# Designing a minibinder for an archaeal peptidyl-tRNA hydrolase

The target is peptidyl-tRNA hydrolase from Archaea: MLKQVIIIRSDLKMGKGKLAAEAAHASLAAFLKAKEEDRQKWIEGGMKKIVLKVGSEKELVSVFQKLKKEKLPAELIADRGLTQISPGTKTAIGCGPIEEKKIDKITGKMKLL

The starting binder: GRSFRGLSRRERQAVEIFDEYIERFAKVVDEDGGNSPEARRVKEAAVREFRELFSDAEPNSDDYYLFVALLMAIYALLDQ

Predicted complex (target, then binder):
Amino acid sequence: MLKQVIIIRSDLKMGKGKLAAEAAHASLAAFLKAKEEDRQKWIEGGMKKIVLKVGSEKELVSVFQKLKKEKLPAELIADRGLTQISPGTKTAIGCGPIEEKKIDKITGKMKLL
Amino acid sequence: GRSFRGLSRRERQAVEIFDEYIERFAKVVDEDGGNSPEARRVKEAAVREFRELFSDAEPNSDDYYLFVALLMAIYALLDQ
Repeated sequence: MLKQVIIIRSDLKMGKGKLAAEAAHASLAAFLKAKEEDRQKWIEGGMKKIVLKVGSEKELVSVFQKLKKEKLPAELIADRGLTQISPGTKTAIGCGPIEEKKIDKITGKMKLL
Repeated sequence: GRSFRGLSRRERQAVEIFDEYIERFAKVVDEDGGNSPEARRVKEAAVREFRELFSDAEPNSDDYYLFVALLMAIYALLDQ
């Protein structure tokens, strides 16, 4: 079974619109890194998405490094100039679509948003 | 920073359109809520542009699956 995992910084206190925008950017960026076979299976299987949270930029970057070490299709999203947060601030990760078993050992115990 | 290396012209155009409409949608949702007439109008405009950009995409091609993913991302935003 395939899924896409989105990881958001809850400490940034983003409004609903901005949160949705960051999640959408992360989803697209990860999709563009995924294998074509996995994209097709994911779409046909209902496009399961899981949204998780972390409490700091340090934790976000740490999870990203683990995903890259495992060669998973992941992208780290940086803010482009929000009035509330500094430009270049890391805000989100997208990962997948990918087989659940490949990502669960890294993200399986993380908290849901 | 997003990386655009290896993207086709259509893929780059899709990302540019997506980024523009997502930022517009975010502003409208934060100001007016996700169910406002303006939020719906922004969604419909984005969908129209993607349909046009992908009008000649062959079924089950890479471009077809990208188009589906873009549409579903936009719809997910409006279900908030």

All structures and binding effects described here are predicted by computation, and none has been measured.

## 1. What happens with Glu20 to Arg and Leu77 to Val in the binder?

The pair is predicted to be harmless but no improvement, so the starting design remains the parent sequence. Binder position 20, in the first helix, has no steady target contact with either charge. In the third helix, Leu77 touches the target's Ala20 and Ala24, while the shorter Val reaches only Ala20. Elsewhere, the binder's Phe4 gains contact with target Leu32, and its Asp19 loses a hydrogen bond to target His25.

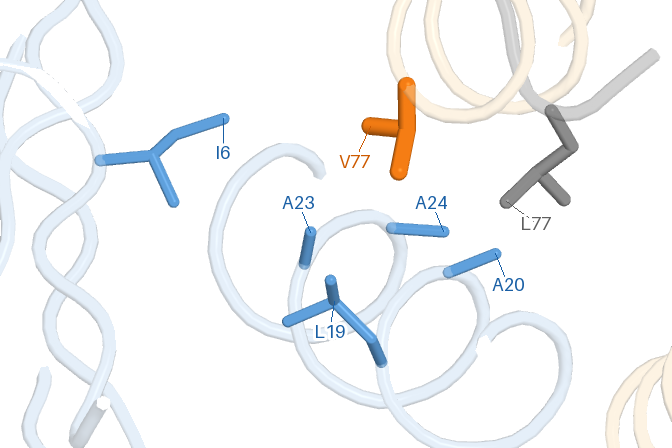
Leu77 to Val near target Ala20 and Ala24, with the old binder laid onto the new pose, the old side chain gray, the new one orange and target residues blue. The close-ups each come from a single predicted structure, whose polar contacts are dashed; only those that persist from model to model count as bonds in the text.

## 2. How does the binder fare with Asp19 to Val, Val29 to Phe and Leu77 to Tyr?

It comes out far behind in the prediction, with no reliable binding pose. Val cannot reproduce Asp19's hydrogen bond to target His25 or its salt bridge with target Arg80. The other changes put aromatic rings where aliphatic side chains meet the target's small Gly17, Ala20 and Ala24, which may crowd the interface.

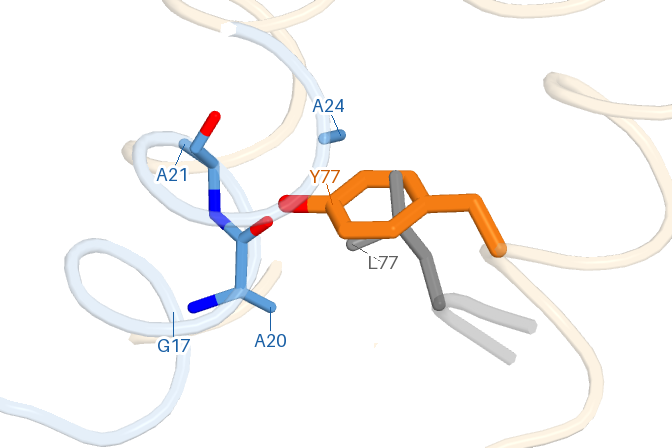
Leu77 to Tyr, with target Gly17, Ala20, Ala21 and Ala24.

## 3. What about Ile22 to Leu with Leu66 to Tyr?

The predicted effect is strongly negative, and the binder's placement becomes uncertain. Ile22, in the first helix, rests against target Ala21 and His25, while Leu66, in the third, meets target Phe31 and Leu32. Both sites may be sensitive to shape, since Leu branches differently from Ile, and Tyr is bulkier and more polar than Leu.

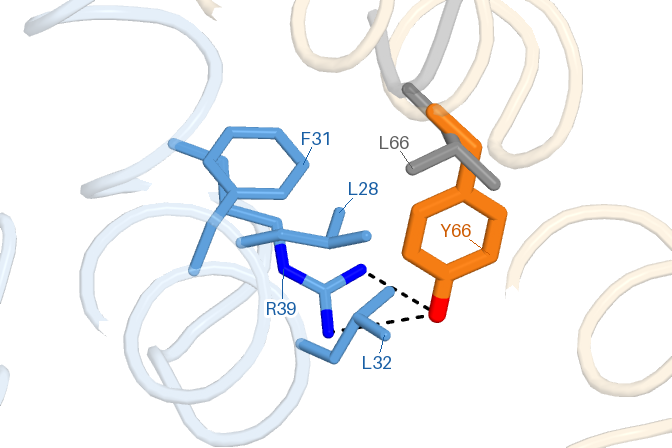
Leu66 to Tyr, with target Leu28, Phe31, Leu32 and Arg39.

## 4. What comes of Phe18 to Tyr, Tyr65 to Gln and Leu77 to Val?

This variant is expected to be a weaker binder and has no dependable pose. Phe18, in the first helix, lies against target Ala24, His25 and Leu28. Tyr65, in the third, covers target Gln40 and Ile43 and hydrogen-bonds to Glu44. Gln can form hydrogen bonds but lacks the broad ring, a plausible cost, though no change is isolated here.

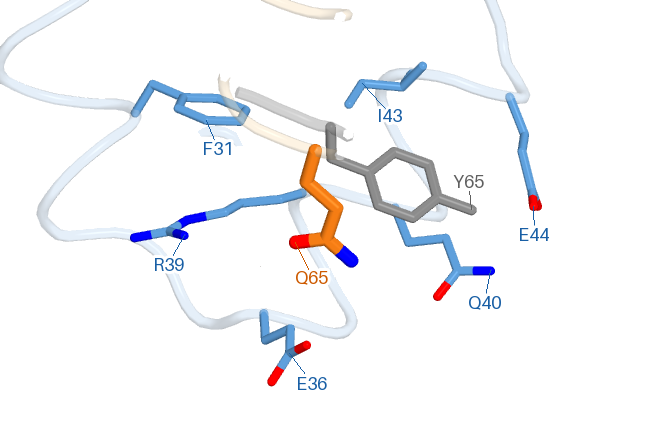
Tyr65 to Gln, with target residues including Gln40, Ile43 and Glu44.

## 5. How do Ser3 to Asp, Val29 to Leu and Tyr65 to Arg play out?

Together they are expected to hurt badly, leaving the pose unresolved. Ser3, in a loop, only grazes target Glu75, where Asp would bring a like charge. Leu needs more room than Val29 against target Gly17. Arg could in principle pair with target Glu44, but it gives up the Tyr ring's fit against Gln40 and Ile43.

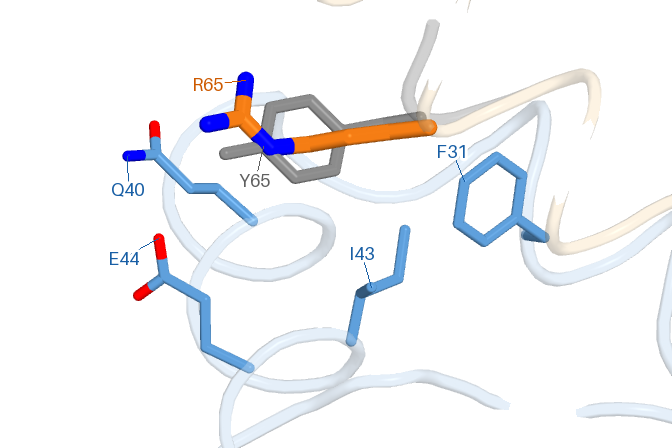
Tyr65 to Arg, with target Phe31, Gln40, Ile43 and Glu44.

## 6. What follows from Ile22 to Phe and Leu66 to Val?

The variant falls far behind in the prediction, without a credible pose. Phe may be too large for Ile22's place beside target Ala21 and His25, and Val too short to reach target Phe31 and Leu32. As in variant 3, staying hydrophobic is not enough, but either position could be responsible.

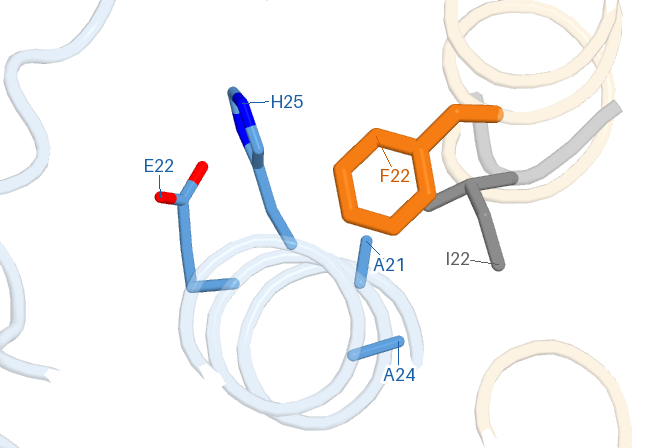
Ile22 to Phe, with target Ala21, Glu22, Ala24 and His25.

## 7. What is the effect of Phe18 to Asp with Met72 to Gln?

These changes are predicted to be very harmful, and no clear pose emerges. Asp puts a charge where Phe18 covers target Ala24, His25 and Leu28. Gln makes the third helix more polar where Met72 meets target Met47. Burying polar groups without partners is costly, which probably contributes.

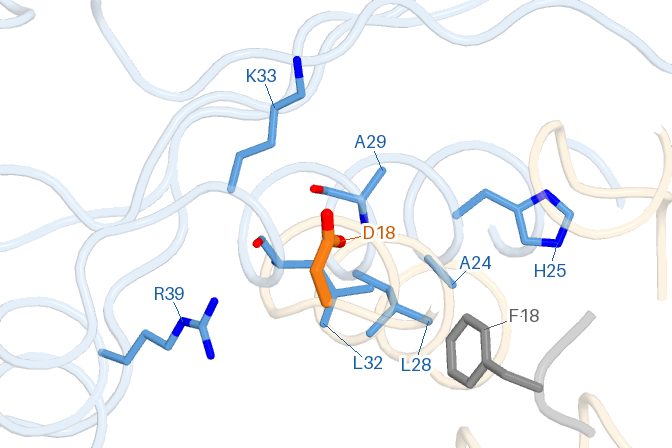
Phe18 to Asp near target Ala24, His25 and Leu28, with the variant laid onto the earlier design's pose.

## 8. Where do Leu7 to Arg and Leu70 to Glu leave the binder?

It is expected to be a much weaker binder, with no trustworthy placement. Leu7, in a loop, touches target Leu32, and Leu70, in the third helix, touches target Leu28. Each change replaces a leucine-to-leucine contact with a charge facing a nonpolar side chain, a likely mismatch.

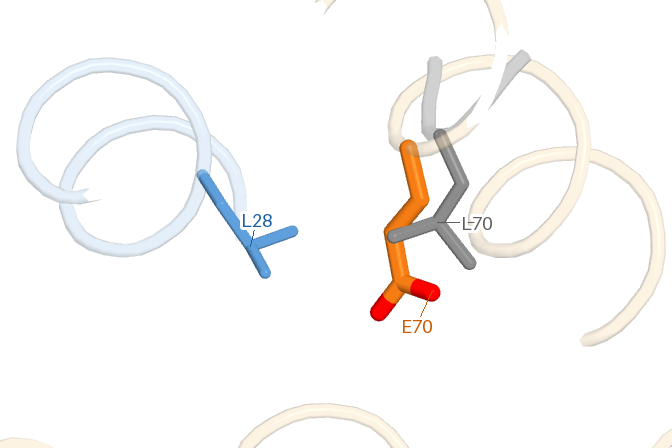
Leu70 to Glu, with target Leu28.

## 9. What do Glu23 to Asp and Ala76 to Glu do?

They come out ahead in the prediction, and this variant becomes the parent sequence. In the first helix, Glu23's salt bridge with target Arg80 gives way to a hydrogen bond from the shorter Asp to target His25. In the third, Ala76 has no steady contact, whereas Glu forms a salt bridge with target Lys49. The binder's Asp19 also settles against target His25. The new charge pair is an appealing explanation, but both changes may contribute.

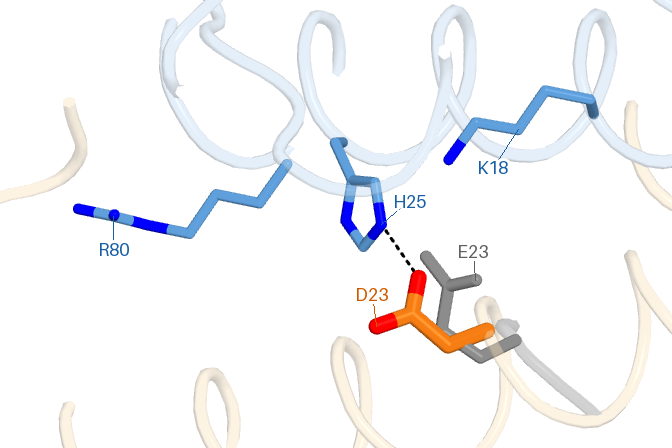
Glu23 to Asp, with target Lys18, His25 and Arg80.

## 10. How about Asp19 to Glu, Asp30 to Asn and Leu77 to Asn?

The predicted effect is severely negative, with no convincing pose. In the parent sequence, Asp30 in the first helix hydrogen-bonds to the backbone of target Gly17 and Lys18. Backbone NH groups near the start of a helix suit a negative charge, which Asn lacks. The other changes lengthen the side chain bonded to target His25 and make the one touching target Ala24 polar.

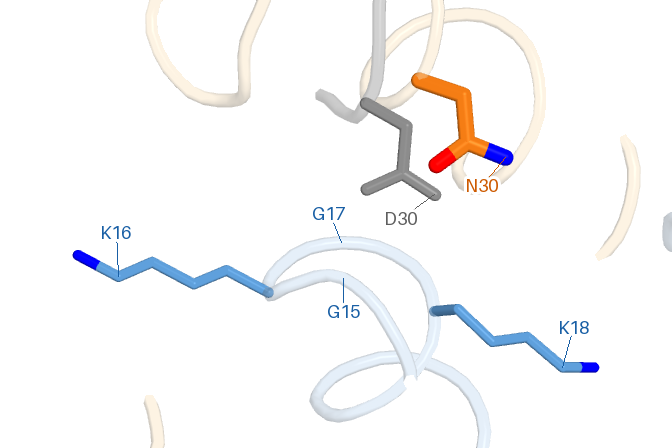
Asp30 to Asn, with target Gly15, Lys16, Gly17 and Lys18.

## 11. What results from Asp19 to Ser and Val28 to Ala?

The prediction is about level, and the parent sequence stays. Ser loses Asp19's hydrogen bond and packing with target His25, while binder position 28 has no steady contact either way. The binder's Glu11, Ile22 and Asp23 lose contacts with target Arg39, Ala24 and His25, respectively. Meanwhile, its Leu77 gains target Ile6 and Lys49, and its Leu78 gains Ala20, perhaps compensating. Asp19 thus appears dispensable here.

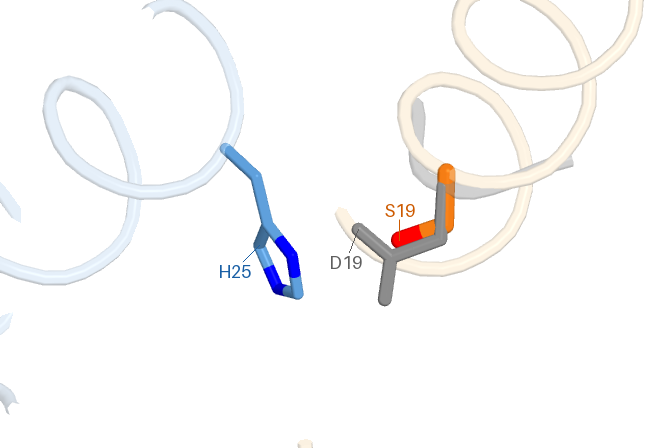
Asp19 to Ser, with target His25.

## 12. What happens with Phe18 to Trp and Asp30 to Asn?

The pair is expected to hurt. Trp keeps the contacts with target Ala24 and Leu28 and adds a hydrogen bond to Ala24's backbone. Asn30, however, loses the bonds to the backbone of target Gly17 and Lys18. The binder's Ala26 and Asp19 also lose packing on target Gly17 and His25, while its Leu77 and Leu78 gain target Ala23 and Ala20. Losing the Asp30 anchor is the likelier cause, consistent with variant 10.

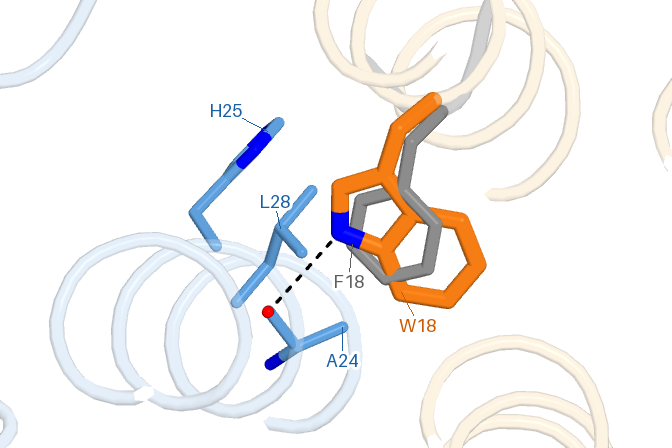
Phe18 to Trp, with target Ala24, His25 and Leu28.

## 13. How does Phe18 to Tyr with Tyr65 to Ile turn out?

This variant comes out behind in the prediction. Tyr18 still lies against target Ala24 and Leu28 and adds a hydrogen bond to Ala24's backbone. Ile65 keeps only target Gln40, losing the packing on Ile43 and Glu44 and the hydrogen bond to Glu44. It seems to lack both the reach and the hydroxyl this site favors.

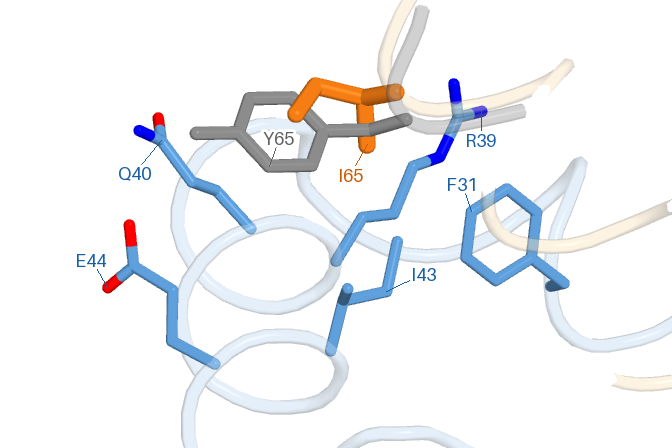
Tyr65 to Ile, with target residues including Gln40, Ile43 and Glu44.

## 14. What about Arg2 to Asn with Phe18 to Tyr?

The predicted effect is neutral, and neither change is kept. Arg2, in a loop, merely brushes target Ala29 and Ile77, and Asn has no steady contact. Tyr18 makes the same contacts as in variant 13, so its extra hydrogen bond brings no evident benefit. Its apparent tolerance points to position 65 as the main problem in variants 4 and 13.

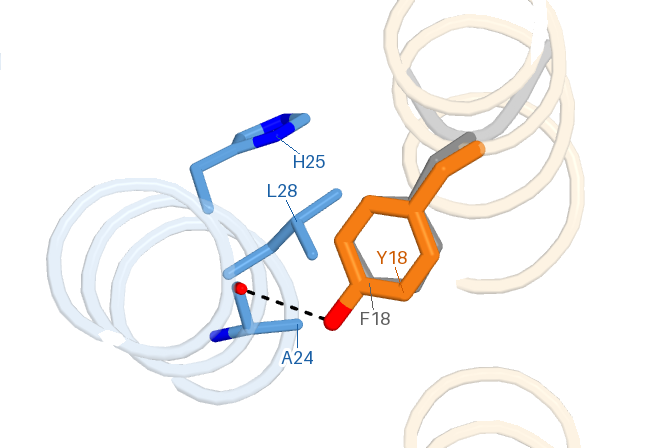
Phe18 to Tyr, with target Ala24, His25 and Leu28.

## 15. What comes of Phe18 to Val and Ile22 to Phe?

A much weaker binder is expected, and its pose is uncertain. These positions sit one helical turn apart and both touch target Ala24. Val probably covers less of target Leu28, while Phe may crowd target Ala21 and His25. Moving the ring along the helix does not appear to preserve the fit.

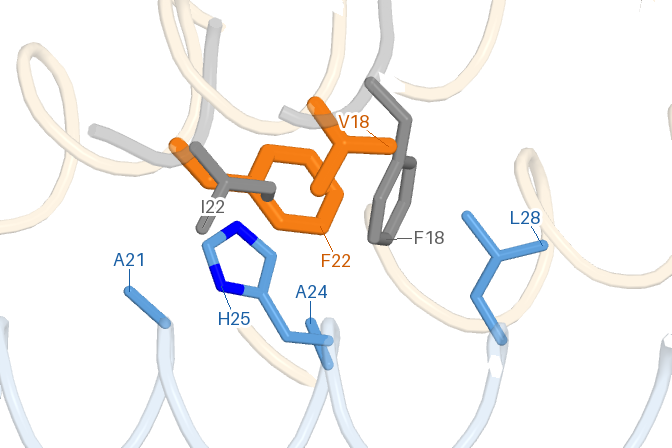
Ile22 to Phe and Phe18 to Val, with target Ala21, Ala24, His25 and Leu28.

## 16. How do Leu7 to Ser and Tyr65 to Glu fare?

They are predicted to be very harmful, leaving no reliable pose. The small, polar Ser is a poor substitute for Leu7 against target Leu32. Glu removes the ring from target Gln40 and Ile43 and could repel Glu44, to which Tyr65 hydrogen-bonds in the parent sequence.

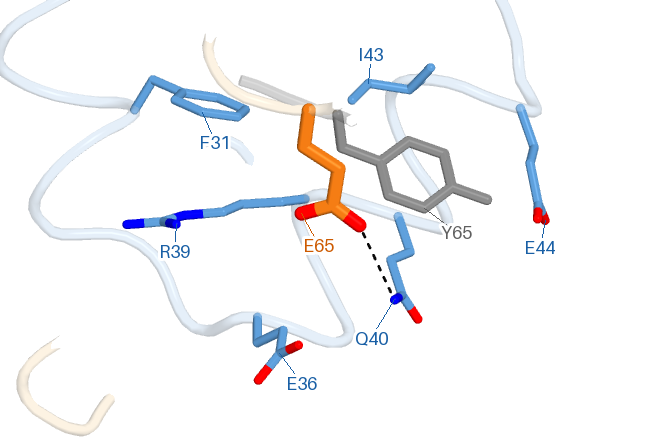
Tyr65 to Glu, with target residues including Gln40, Ile43 and Glu44.

## 17. What is the effect of Gly1 to Ser and Ala69 to Leu?

The pair is expected to help and is carried into the parent sequence. Ala69, in the third helix, touches only target Phe31, whereas Leu also reaches Leu28 and Trp42. At the binder's tip, Gly1 skims target Glu75, Leu76 and Ala78, and Ser has no steady contact. A like-charge approach between binder Glu11 and target Glu36 also disappears. Fuller hydrophobic packing is the likeliest source of the gain.

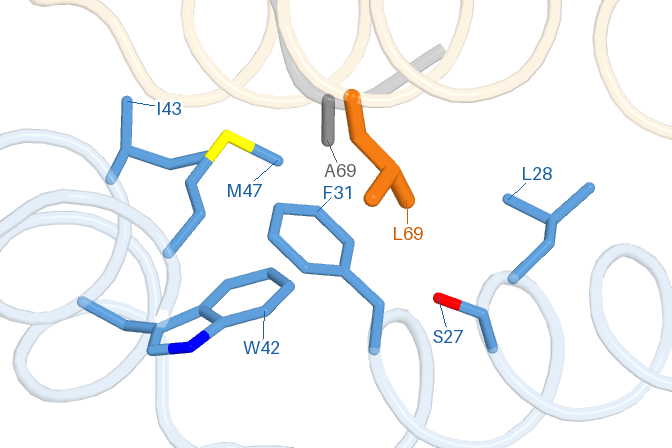
Ala69 to Leu, with target residues including Leu28, Phe31 and Trp42.

## 18. What follows from Asp62 to Asn and Leu70 to His?

The variant lands far behind in the prediction and has no dependable pose. Asp62, in the third helix, sits against target Glu36, so Asn might relieve repulsion. Any such relief is outweighed, perhaps because the polar His ring fits poorly where Leu70 meets target Leu28. That reading agrees with variant 8, though neither isolates position 70.

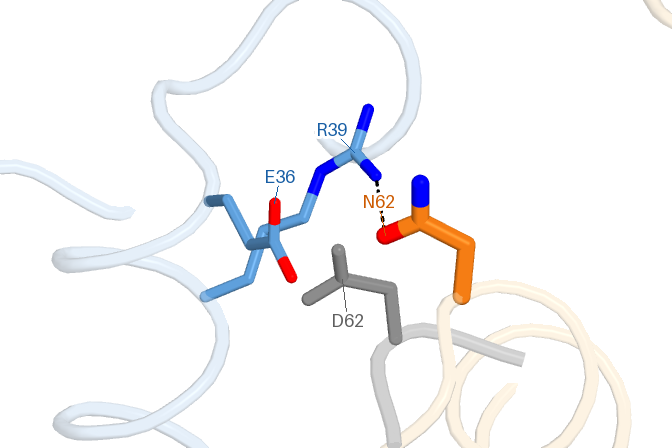
Asp62 to Asn, with target Glu36 and Arg39.

## 19. What do Tyr64 to Trp, Ala73 to Leu and Leu77 to Val do?

The predicted effect is strongly positive, and all three third-helix changes are kept. Ala73 has no steady target contact, but Leu reaches target Ala24, Ser27 and Leu28. Position 64 makes no steady contact with either ring, position 77 keeps target Ala20, and the binder's Val68 loses target Ile43. The contacts suggest that Leu73 fills unused space, although its effect is not isolated.

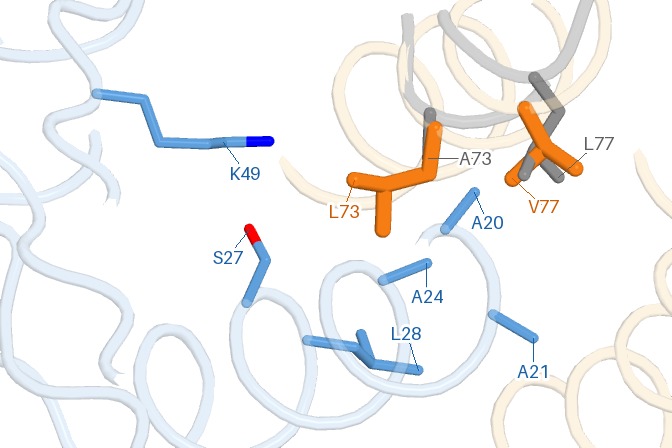
Ala73 to Leu and Leu77 to Val, with target residues including Ala20, Ala24, Ser27 and Leu28.

## What does this target want from a binder?

Variant 19 is the best design overall, far ahead of the start in the prediction and with a confidently modelled interface. It carries Gly1 to Ser, Glu23 to Asp, Tyr64 to Trp, Ala69 to Leu, Ala73 to Leu, Ala76 to Glu and Leu77 to Val.

Its sequence is: SRSFRGLSRRERQAVEIFDEYIDRFAKVVDEDGGNSPEARRVKEAAVREFRELFSDAEPNSDDWYLFVLLLMLIYEVLDQ

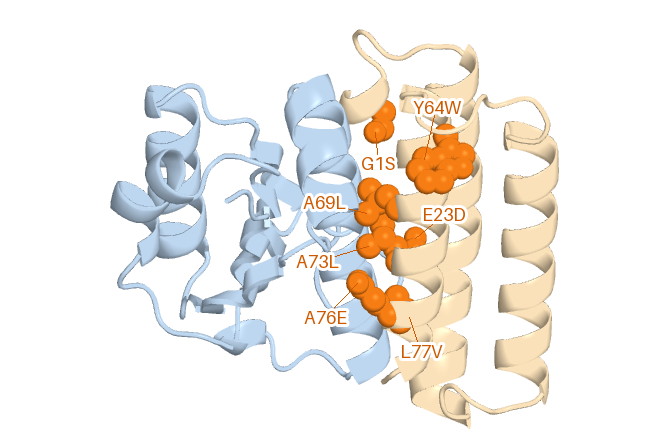
The final complex, with the target pale blue, the binder pale orange and side chains that differ from the start as orange spheres.

The predictions favor close hydrophobic packing along the target helix running from Ala20 to Leu32. The binder supplies Ile22, Phe or Tyr at 18, and leucines at 7, 66, 69, 70 and 73, with Met72 meeting target Met47. Two of the three predicted gains include growing an inward-facing Ala into Leu, while Val suffices at 77.

Around this core, they favor binder Asp30 against the backbone of target Lys16 to Lys18, Tyr65 across target Gln40, Ile43 and Glu44, and Glu76 beside target Lys49. Binder Asp19 and Asp23 both pair with target Arg80 in the final model, though those contacts vary between designs.

The predictions argue against polar or charged side chains in the core, reshaping binder positions 22 and 66, enlarging Val29, and replacing Asp30 or Tyr65. Because every variant combines changes, these preferences remain inferences.